# An antibody Fv against an MmcQ/YjbR family protein

The target was an MmcQ/YjbR family DNA-binding protein from Maritalea, or possibly one domain of it, and the binder was an antibody Fv.

Target sequence: MLSREEFEAYCFALPHTTHVVQWGNASVFKIGGKIFAIYSRWDTEDKDIISFKASDDSFRILPEQTGIAPAKYLARAKWVQVNEDAGWSAEDFHAYIENAYKIVFAKLPKKVKDTL

Starting Fv: VH: DVQLQESGPSLVKPSQTLSLTCSVTGDSMTSGQWSWIRKFPGNRLEYMGYVAYTGYTRYNPSLKSRISITRDTSKNQYYLDLNSVTTEDTATYYCANVFSGYWGQGTLVTVSA VL: DIVLTQSPATLSVTPGNSVSLSCRASQSVGEFLHWYQQKSHESPRLLIKYADILMSGIPSRFRGRGRGTRFRLSINSVETEDFGMYFCQQLDSLPYTFGGGTKLEIK

Structure prediction before any mutation:
Amino acid sequence: MLSREEFEAYCFALPHTTHVVQWGNASVFKIGGKIFAIYSRWDTEDKDIISFKASDDSFRILPEQTGIAPAKYLARAKWVQVNEDAGWSAEDFHAYIENAYKIVFAKLPKKVKDTL
Amino acid sequence: DVQLQESGPSLVKPSQTLSLTCSVTGDSMTSGQWSWIRKFPGNRLEYMGYVAYTGYTRYNPSLKSRISITRDTSKNQYYLDLNSVTTEDTATYYCANVFSGYWGQGTLVTVSA
Amino acid sequence: DIVLTQSPATLSVTPGNSVSLSCRASQSVGEFLHWYQQKSHESPRLLIKYADILMSGIPSRFRGRGRGTRFRLSINSVETEDFGMYFCQQLDSLPYTFGGGTKLEIK
């Protein structure tokens, strides 16, 4: 499981990202004004979770794994959440967070992309 | 107006460490990815890796055992160290921010006995 | 590593004519492809970001198109200052590889 600091360091390293803390101390990252990844403790088991925008395939497949579920408040938008029980490496988190960034980037208006 | 400038030795002996500095002016390194790229004889470009302003690094796997990219935000500089060089490391080295399109002028480093 | 194949390797053109340069990726890079011009003894100059967005200060005769694995750079009515090397770079996956280049030269 990434720590909050490791999550933030990785997301800040992605190009053109912005950051806010919202919703009771959630660490929220955006590209072009749109959220792509969130670090929070919204799980009722008091575990850290990382939530991110998923591809259609990942949204269908990933929740079959232990520690991974459709994101509590974002399931209709095809978000997943991952906790420590998934046993993911840092490389696994980085790959899916980067893919979330790309999915959200691709949907930005060209006018917004021009500013990036 | 952001400008990048490479500095360091132009000649390095085999087995030594190649060390270069990139000085950034016209903006603070408060965001983005700060990269090293090299151009070999014959016009082949190779992306070497980056350091983010936060200190986070990612490297070309082909160089992972030999490369280190670091930064000093107080000096607005970042650095390349390439260990155990051979004559095959002879190239023009560029510092760049490839997502913003900023490139230094390049510095030729020759590896020769 | 994602391989970028640029064609043709050399393109000879008379000023005033239009040209199109090709860059093909070995796997999808989405829109994460940049185009550069590099003249002798100069640094690469970014022309087009994210496949089709023209950089500020670049003449409108340059146009990028493509997505996924196939990309083109068009130059309408080539001018004498346009001769030089052109490179594509993918920014989808590390290492952020470059193509082998196309040399644009006077016919």

The site joined two helical regions. One ran from Ala9 to Ala13 and led into a loop bearing Pro15 and His16. The other, near the C-terminus, displayed Lys102, Phe105, Lys110, Lys113 and Asp114. The heavy chain faced mainly the first region and the light chain the second.

Binder residues carry the prefix H: or L:, target residues have none, and numbering is sequential along each chain. Each trial placed several swaps in the baseline, the best design up to that point. All structures and effects on binding were computed, and none was measured.

## CDR-H2 and CDR-L2

In trial 1, the binder carrying H:Tyr53→Asn/L:Tyr50→Ile showed a large predicted loss of affinity relative to the baseline. H:Tyr53 had rested against Phe12 and L:Tyr50 against Phe105, but the variant could not be placed reliably on the target. Removing both aromatic pairings may have cost too much contact surface, although neither swap could be blamed alone.

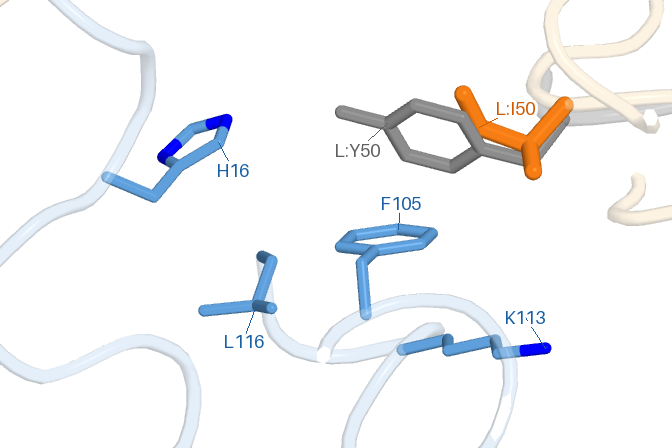
L:Tyr50→Ile is shown near His16, Phe105, Lys113 and Leu116, with the old side chain gray, the new one orange and target residues blue. In every panel, a dashed line is a polar contact in that particular model; a bond that most other predictions lack is treated as absent in the text.

H:Arg58→Ile/L:Tyr50→Leu, placed in the baseline in trial 2, shifted predicted binding very unfavorably. Again the model found no convincing arrangement. H:Arg58 had only grazed Tyr10, so suspicion fell on L:50, where a branched leucine might substitute poorly for a flat ring against Phe105.

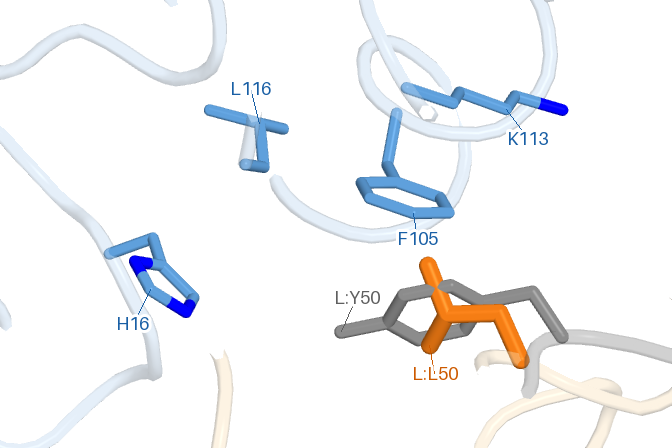
L:Tyr50→Leu is shown with the target's His16, Phe105, Lys113 and Leu116.

## CDR-H3 and the light-chain rim

With H:Ser31→Gly/H:Ser100→Tyr, in trial 3, the Fv was predicted to bind more tightly, and it became the baseline. H:Ser100 had scarcely reached His16, whereas the larger tyrosine packed against it. H:31 made no lasting contact in either form, and H:Thr54 lost its packing on Phe12. The new ring beside the histidine was the likelier source of the gain, though it was not tested alone.

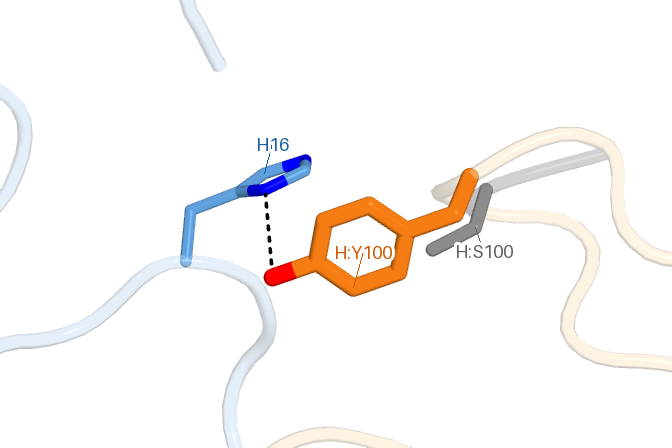
H:Ser100→Tyr is shown beside the target's His16.

Under L:Lys49→His/L:Leu54→Tyr, in trial 4, predicted affinity went down, and the pair was dropped. The framework residue L:Lys49 had lain along Asp114 and hydrogen-bonded to the backbone of Asp114 and Leu116. Histidine, shorter and mostly uncharged, only brushed Leu116, while L:Tyr54 lost the leucine's faint contact with Asp114. A new backbone hydrogen bond between H:Gly32 and Phe12 apparently did not make up for the lysine.

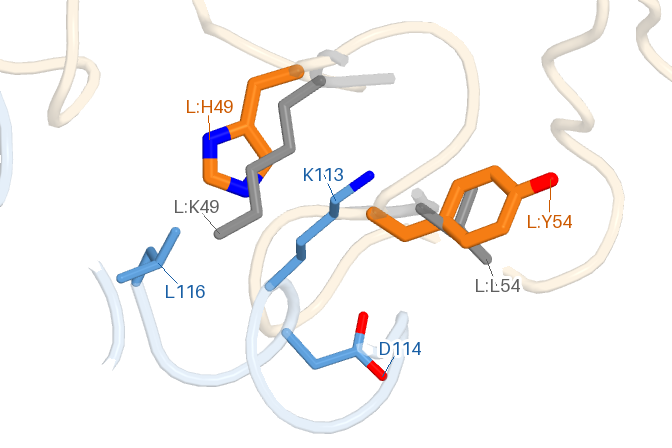
L:Lys49→His and L:Leu54→Tyr are shown with the target's Lys113, Asp114 and Leu116.

## The loops facing Lys102 and Ala13

For predicted binding, L:Leu33→Phe/L:Asp92→Asn/L:Leu94→Phe was beneficial in trial 5, and all three swaps were kept. L:Asn92 retained the backbone hydrogen bond to Lys102 and exchanged the aspartate's salt bridge for another hydrogen bond. Neither L:33 nor L:94 steadily touched the target before or after. Elsewhere, H:Thr54 regained Phe12 and the H:Phe99 backbone bonded to His16, while L:Tyr50 gave up a hydrogen bond to His16. The phenylalanines may have adjusted the loops indirectly, but the contacts did not single out a cause.

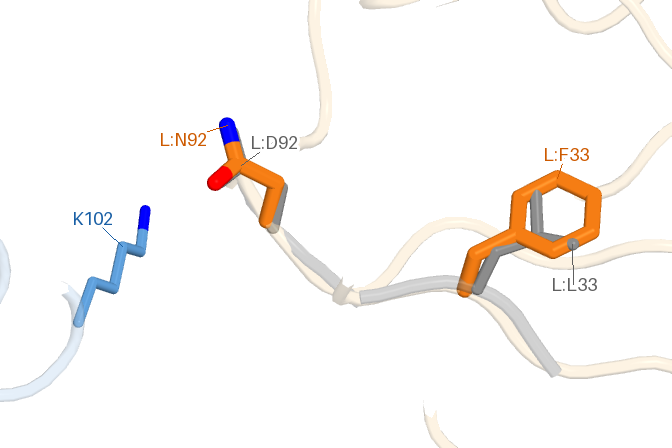
L:Asp92→Asn and L:Leu33→Phe are shown with the target's Lys102.

In trial 6, the complex bearing H:Tyr56→Ile/H:Phe99→Trp was predicted to be tighter, and this design became the baseline. H:Tyr56 had spanned Tyr10, Ala13 and His94. Isoleucine settled instead on Ala9 and Ala13, whose small side chains leave a shallow nonpolar surface, and nearby H:Thr54 gained a hydrogen bond to the Ala9 backbone. H:Trp99 kept the packing on Pro15 and the backbone bond to His16, now with a broader ring. Either swap could have contributed.

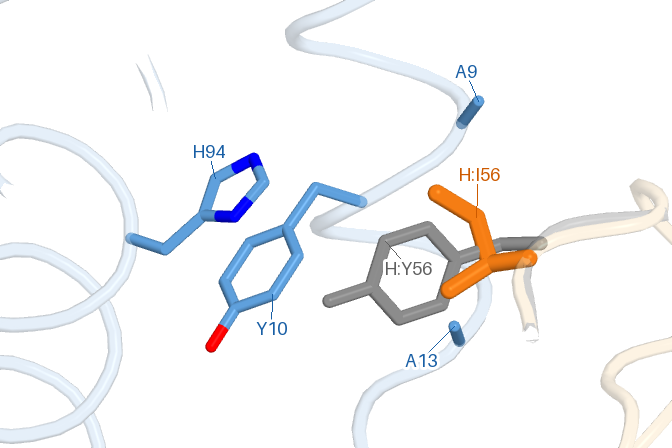
H:Tyr56→Ile is shown with the target's Ala9, Tyr10, Ala13 and His94.

Compared with the baseline, the trial 7 binder carrying L:Phe32→Leu/L:Asp52→Tyr/L:Asn92→Asp showed essentially no change in predicted affinity, and it was not adopted. L:Leu32 still covered Lys102 and Phe105, L:Tyr52 made fuller contact with Lys110, and L:Asp92 restored the salt bridge to Lys102. H:Arg58 also paired with Glu98 and L:Tyr50 reached Leu116, but L:Glu31 left Phe105. The added contacts brought no net advantage, perhaps because exposed salt bridges compete with water.

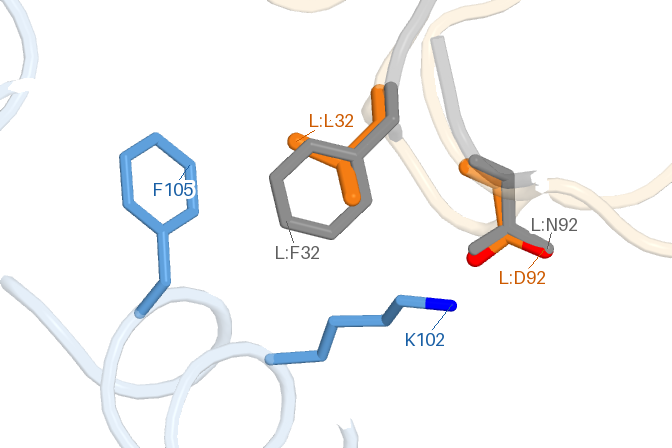
L:Phe32→Leu and L:Asn92→Asp are shown with the target's Lys102 and Phe105.

Introducing H:Ile56→Lys/H:Arg58→Tyr/L:Asn92→Ser in trial 8 shifted modelled binding sharply for the worse. L:Ser92 reproduced the asparagine's bonds to Lys102, and H:58 merely traded a marginal contact with Glu98 for one with Tyr10. H:Lys56, however, left both alanines and only grazed His94, and H:Thr54 lost its hold on Ala9. A charged side chain seemed ill suited to this nonpolar patch.

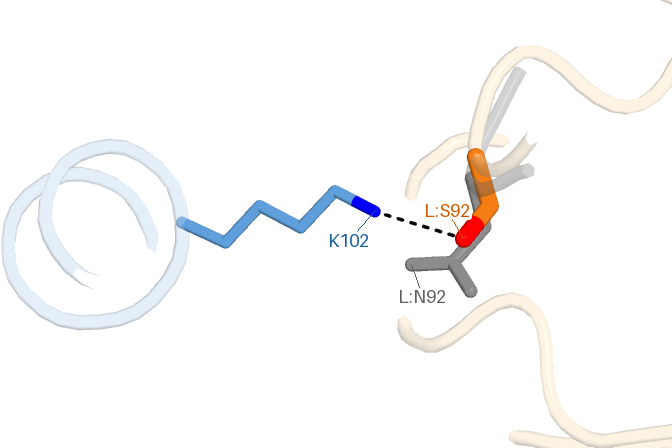
L:Asn92→Ser is shown beside the target's Lys102.

## The Pro15 loop and the flanking helices

Given H:Thr54→Tyr/H:Trp99→Val/L:Glu31→Asp in trial 9, the Fv was expected to bind far more loosely. H:Tyr54 still touched Ala9 but lost the threonine's hydrogen bond and its contact with Phe12, while H:Ile56 slipped off Ala13. H:Val99 packed on Pro15 and His16 without the backbone bond. The shorter L:Asp31 kept the Lys113 salt bridge but no longer reached Phe105. Each swap gave something up, and new contacts with Glu98, Tyr101 and Lys102 did not compensate.

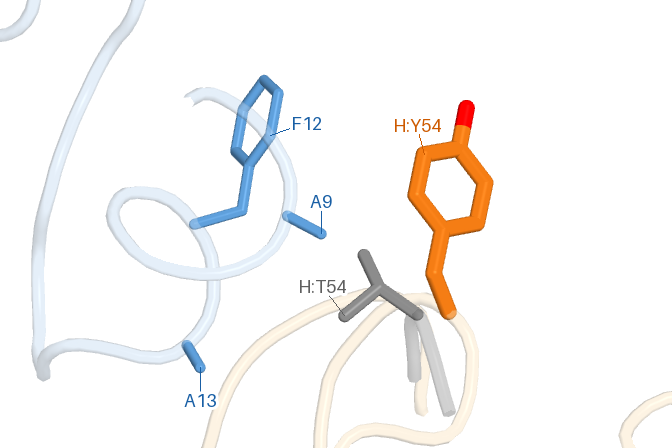
H:Thr54→Tyr is shown with the target's Ala9, Phe12 and Ala13.

Under H:Trp99→Tyr/L:Tyr50→Leu/L:Asn92→Phe, in trial 10, computed affinity fell steeply. H:Tyr99 stayed on Pro15 without bonding to His16, L:Leu50 still met Phe105, and L:Phe92 kept only its backbone bond to Lys102. Contacts appeared at Glu98 and Lys102, while H:Ile56 left Ala13, L:Glu31 left Phe105 and L:Lys49 lost its bond to Asp114. Such scattered changes suggested that the whole Fv had shifted.

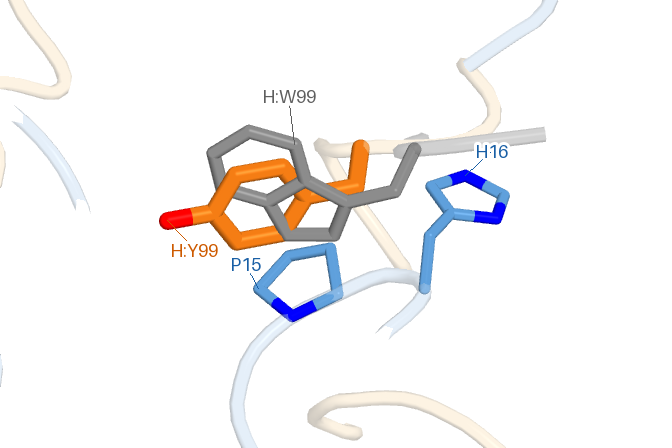
H:Trp99→Tyr is shown with the target's Pro15 and His16.

In trial 11, H:Gln33→Asn/L:Tyr50→Phe/L:Asp52→Ser was very harmful to predicted binding. These modest chemical changes left no dependable model of the complex. H:Gln33 had hydrogen-bonded to the Ala13 backbone, which the shorter asparagine might not reach. Phenylalanine preserved the ring that had faced Phe105 but lacked the hydroxyl, and L:Asp52 had hardly touched Lys110. The glutamine's length, the tyrosine's hydroxyl or both may have mattered.

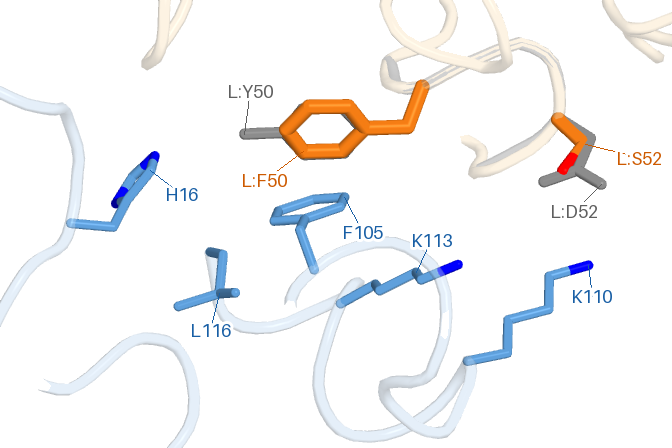
L:Tyr50→Phe and L:Asp52→Ser are overlaid on the baseline's pose, with the target's His16, Phe105, Lys110, Lys113 and Leu116.

The trial 12 complex, bearing H:Ile56→Phe/H:Trp99→Asp/L:Asp52→Gln, was modelled as looser than the baseline's. H:Phe56 moved from the alanines to Tyr10 and His94, and H:Thr54 lost its bond to Ala9. H:Asp99 touched Pro15 without the bond to His16, and a carboxylate would be a poor partner for a nonpolar proline ring. L:52 remained peripheral. H:Tyr53 gained Phe12, but L:Lys49 and L:Ile53 lost packing on Asp114 and Lys110, respectively.

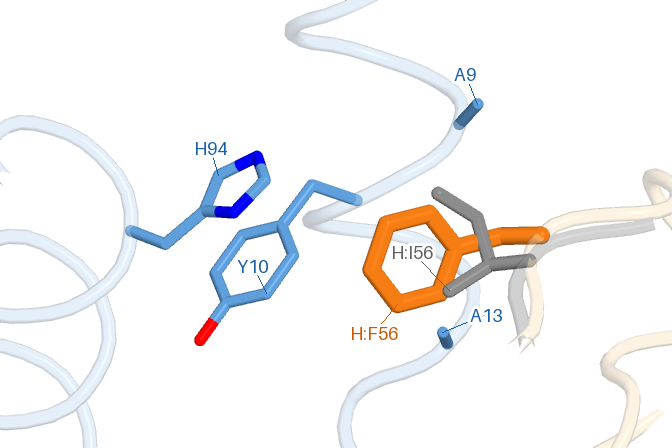
H:Ile56→Phe is shown with the target's Ala9, Tyr10, Ala13 and His94.

## The surfaces around Phe105 and Ala9

Against the baseline, the binder carrying L:Tyr50→Gln/L:Asp52→Gly in trial 13 showed a large loss of predicted affinity. L:Gln50 still lay against Phe105, while L:Gly52 gave up a slight contact with Lys110. H:Trp99 lost its bond to His16, L:Ile53 left Lys110, and L:Glu31 slid from Phe105 to Ala106, although new polar contacts formed at Glu98. Merely touching Phe105 seemed insufficient, so the tyrosine may also have positioned its neighbors. Added flexibility from glycine was another possible cause.

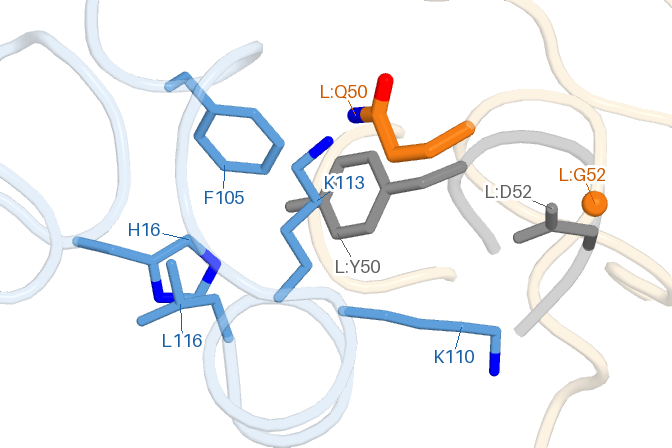
L:Tyr50→Gln and L:Asp52→Gly are shown with the target's His16, Phe105, Lys110, Lys113 and Leu116.

H:Ile56→Tyr/H:Trp99→Phe/L:Asn92→Asp, which restored three starting residues in trial 14, shifted predicted binding unfavorably. H:Tyr56 returned to Tyr10, Ala13 and His94 at the expense of Ala9, H:Phe99 kept the tryptophan's contacts, and L:Asp92 re-formed its salt bridge. Since that aspartate had been tolerated in trial 7, the result pointed to the heavy-chain pair, in agreement with trial 6.

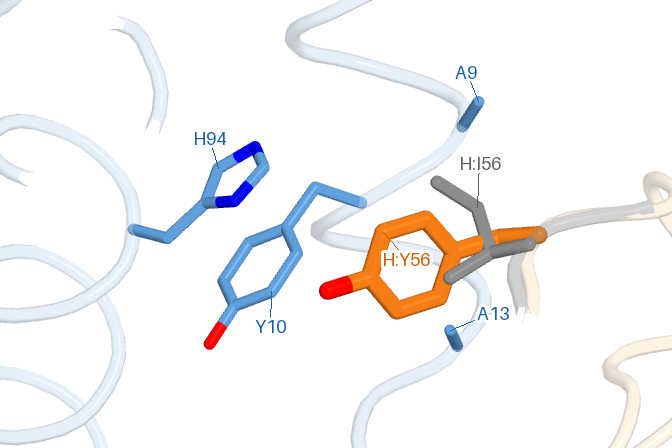
H:Ile56→Tyr is shown with the target's Ala9, Tyr10, Ala13 and His94.

With H:Ile56→Asp/L:Tyr50→Thr, in trial 15, the Fv was predicted to bind much more loosely. No trustworthy placement emerged, so the new contacts were unknown. The swaps put a charge where isoleucine had covered Ala9 and Ala13, and a small polar residue where tyrosine had met Phe105. Both echoed earlier unfavorable variants.

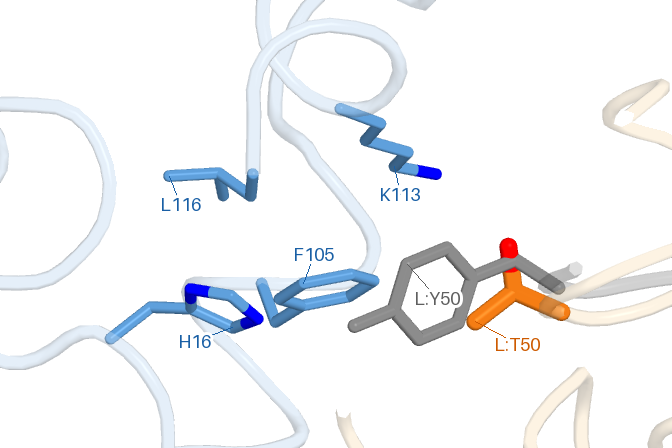
L:Tyr50→Thr is shown with the target's His16, Phe105, Lys113 and Leu116.

Under H:Ile56→Phe/H:Trp99→His, in trial 16, predicted affinity held about steady, and the baseline stayed. H:Phe56 again favored Tyr10 and His94, and H:His99 packed on Pro15. The bonds from H:99 to His16 and from H:Thr54 to Ala9 both disappeared, so neither seemed indispensable, though the L:Asp52 backbone gained one to Lys110. Because trial 12 shared H:Phe56, its decline more plausibly came from H:Asp99 or L:Gln52.

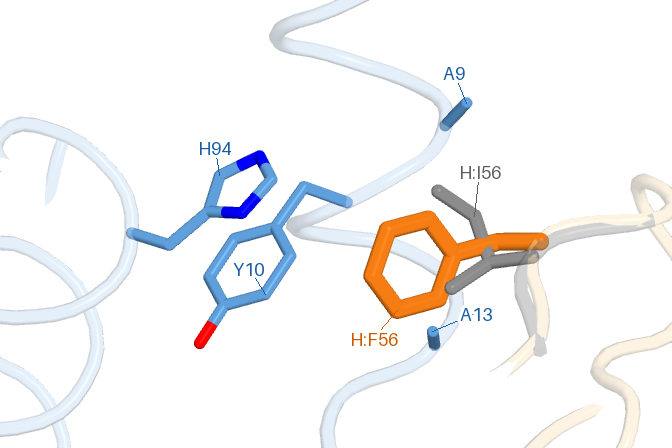
H:Ile56→Phe is drawn among the target's Ala9, Tyr10, Ala13 and His94.

## The interface as a whole

The best design came from trial 6 and carried H:Ser31→Gly/H:Tyr56→Ile/H:Phe99→Trp/H:Ser100→Tyr/L:Leu33→Phe/L:Asp92→Asn/L:Leu94→Phe. Its interface was modelled with confidence, and its predicted binding was far better than the starting Fv's.

Final Fv: VH: DVQLQESGPSLVKPSQTLSLTCSVTGDSMTGGQWSWIRKFPGNRLEYMGYVAYTGITRYNPSLKSRISITRDTSKNQYYLDLNSVTTEDTATYYCANVWYGYWGQGTLVTVSA VL: DIVLTQSPATLSVTPGNSVSLSCRASQSVGEFFHWYQQKSHESPRLLIKYADILMSGIPSRFRGRGRGTRFRLSINSVETEDFGMYFCQQLNSFPYTFGGGTKLEIK

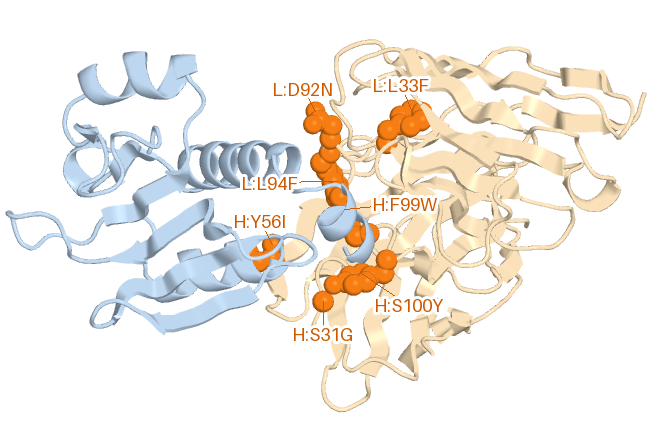
The whole final complex is shown with the target pale blue, the binder pale orange and side chains that differ from the start as orange spheres.

No swap was tested alone, so each preference remained an inference. On the heavy chain, the predictions favored isoleucine at H:56 over the two alanines, with phenylalanine tolerated. They favored a ring at H:99 against Pro15, with tryptophan or histidine in the best-faring combinations, and tyrosine at H:100 against His16. H:Gln33 and H:Thr54, which reached the target's backbone, were best left in place.

On the light chain, the predictions favored tyrosine at L:50 against Phe105, since every variant lacking it fared far worse, even one with phenylalanine. They also favored the long L:Lys49 at the target's C-terminus, L:Glu31 spanning Phe105 and Lys113, a nonpolar residue at L:32, and a hydrogen-bonding partner for Lys102 at L:92, which did not need a charge. The changes to avoid were charge at H:56, valine or aspartate at H:99, and trading the fit against Ala13, Pro15 and Phe105 for extra salt bridges.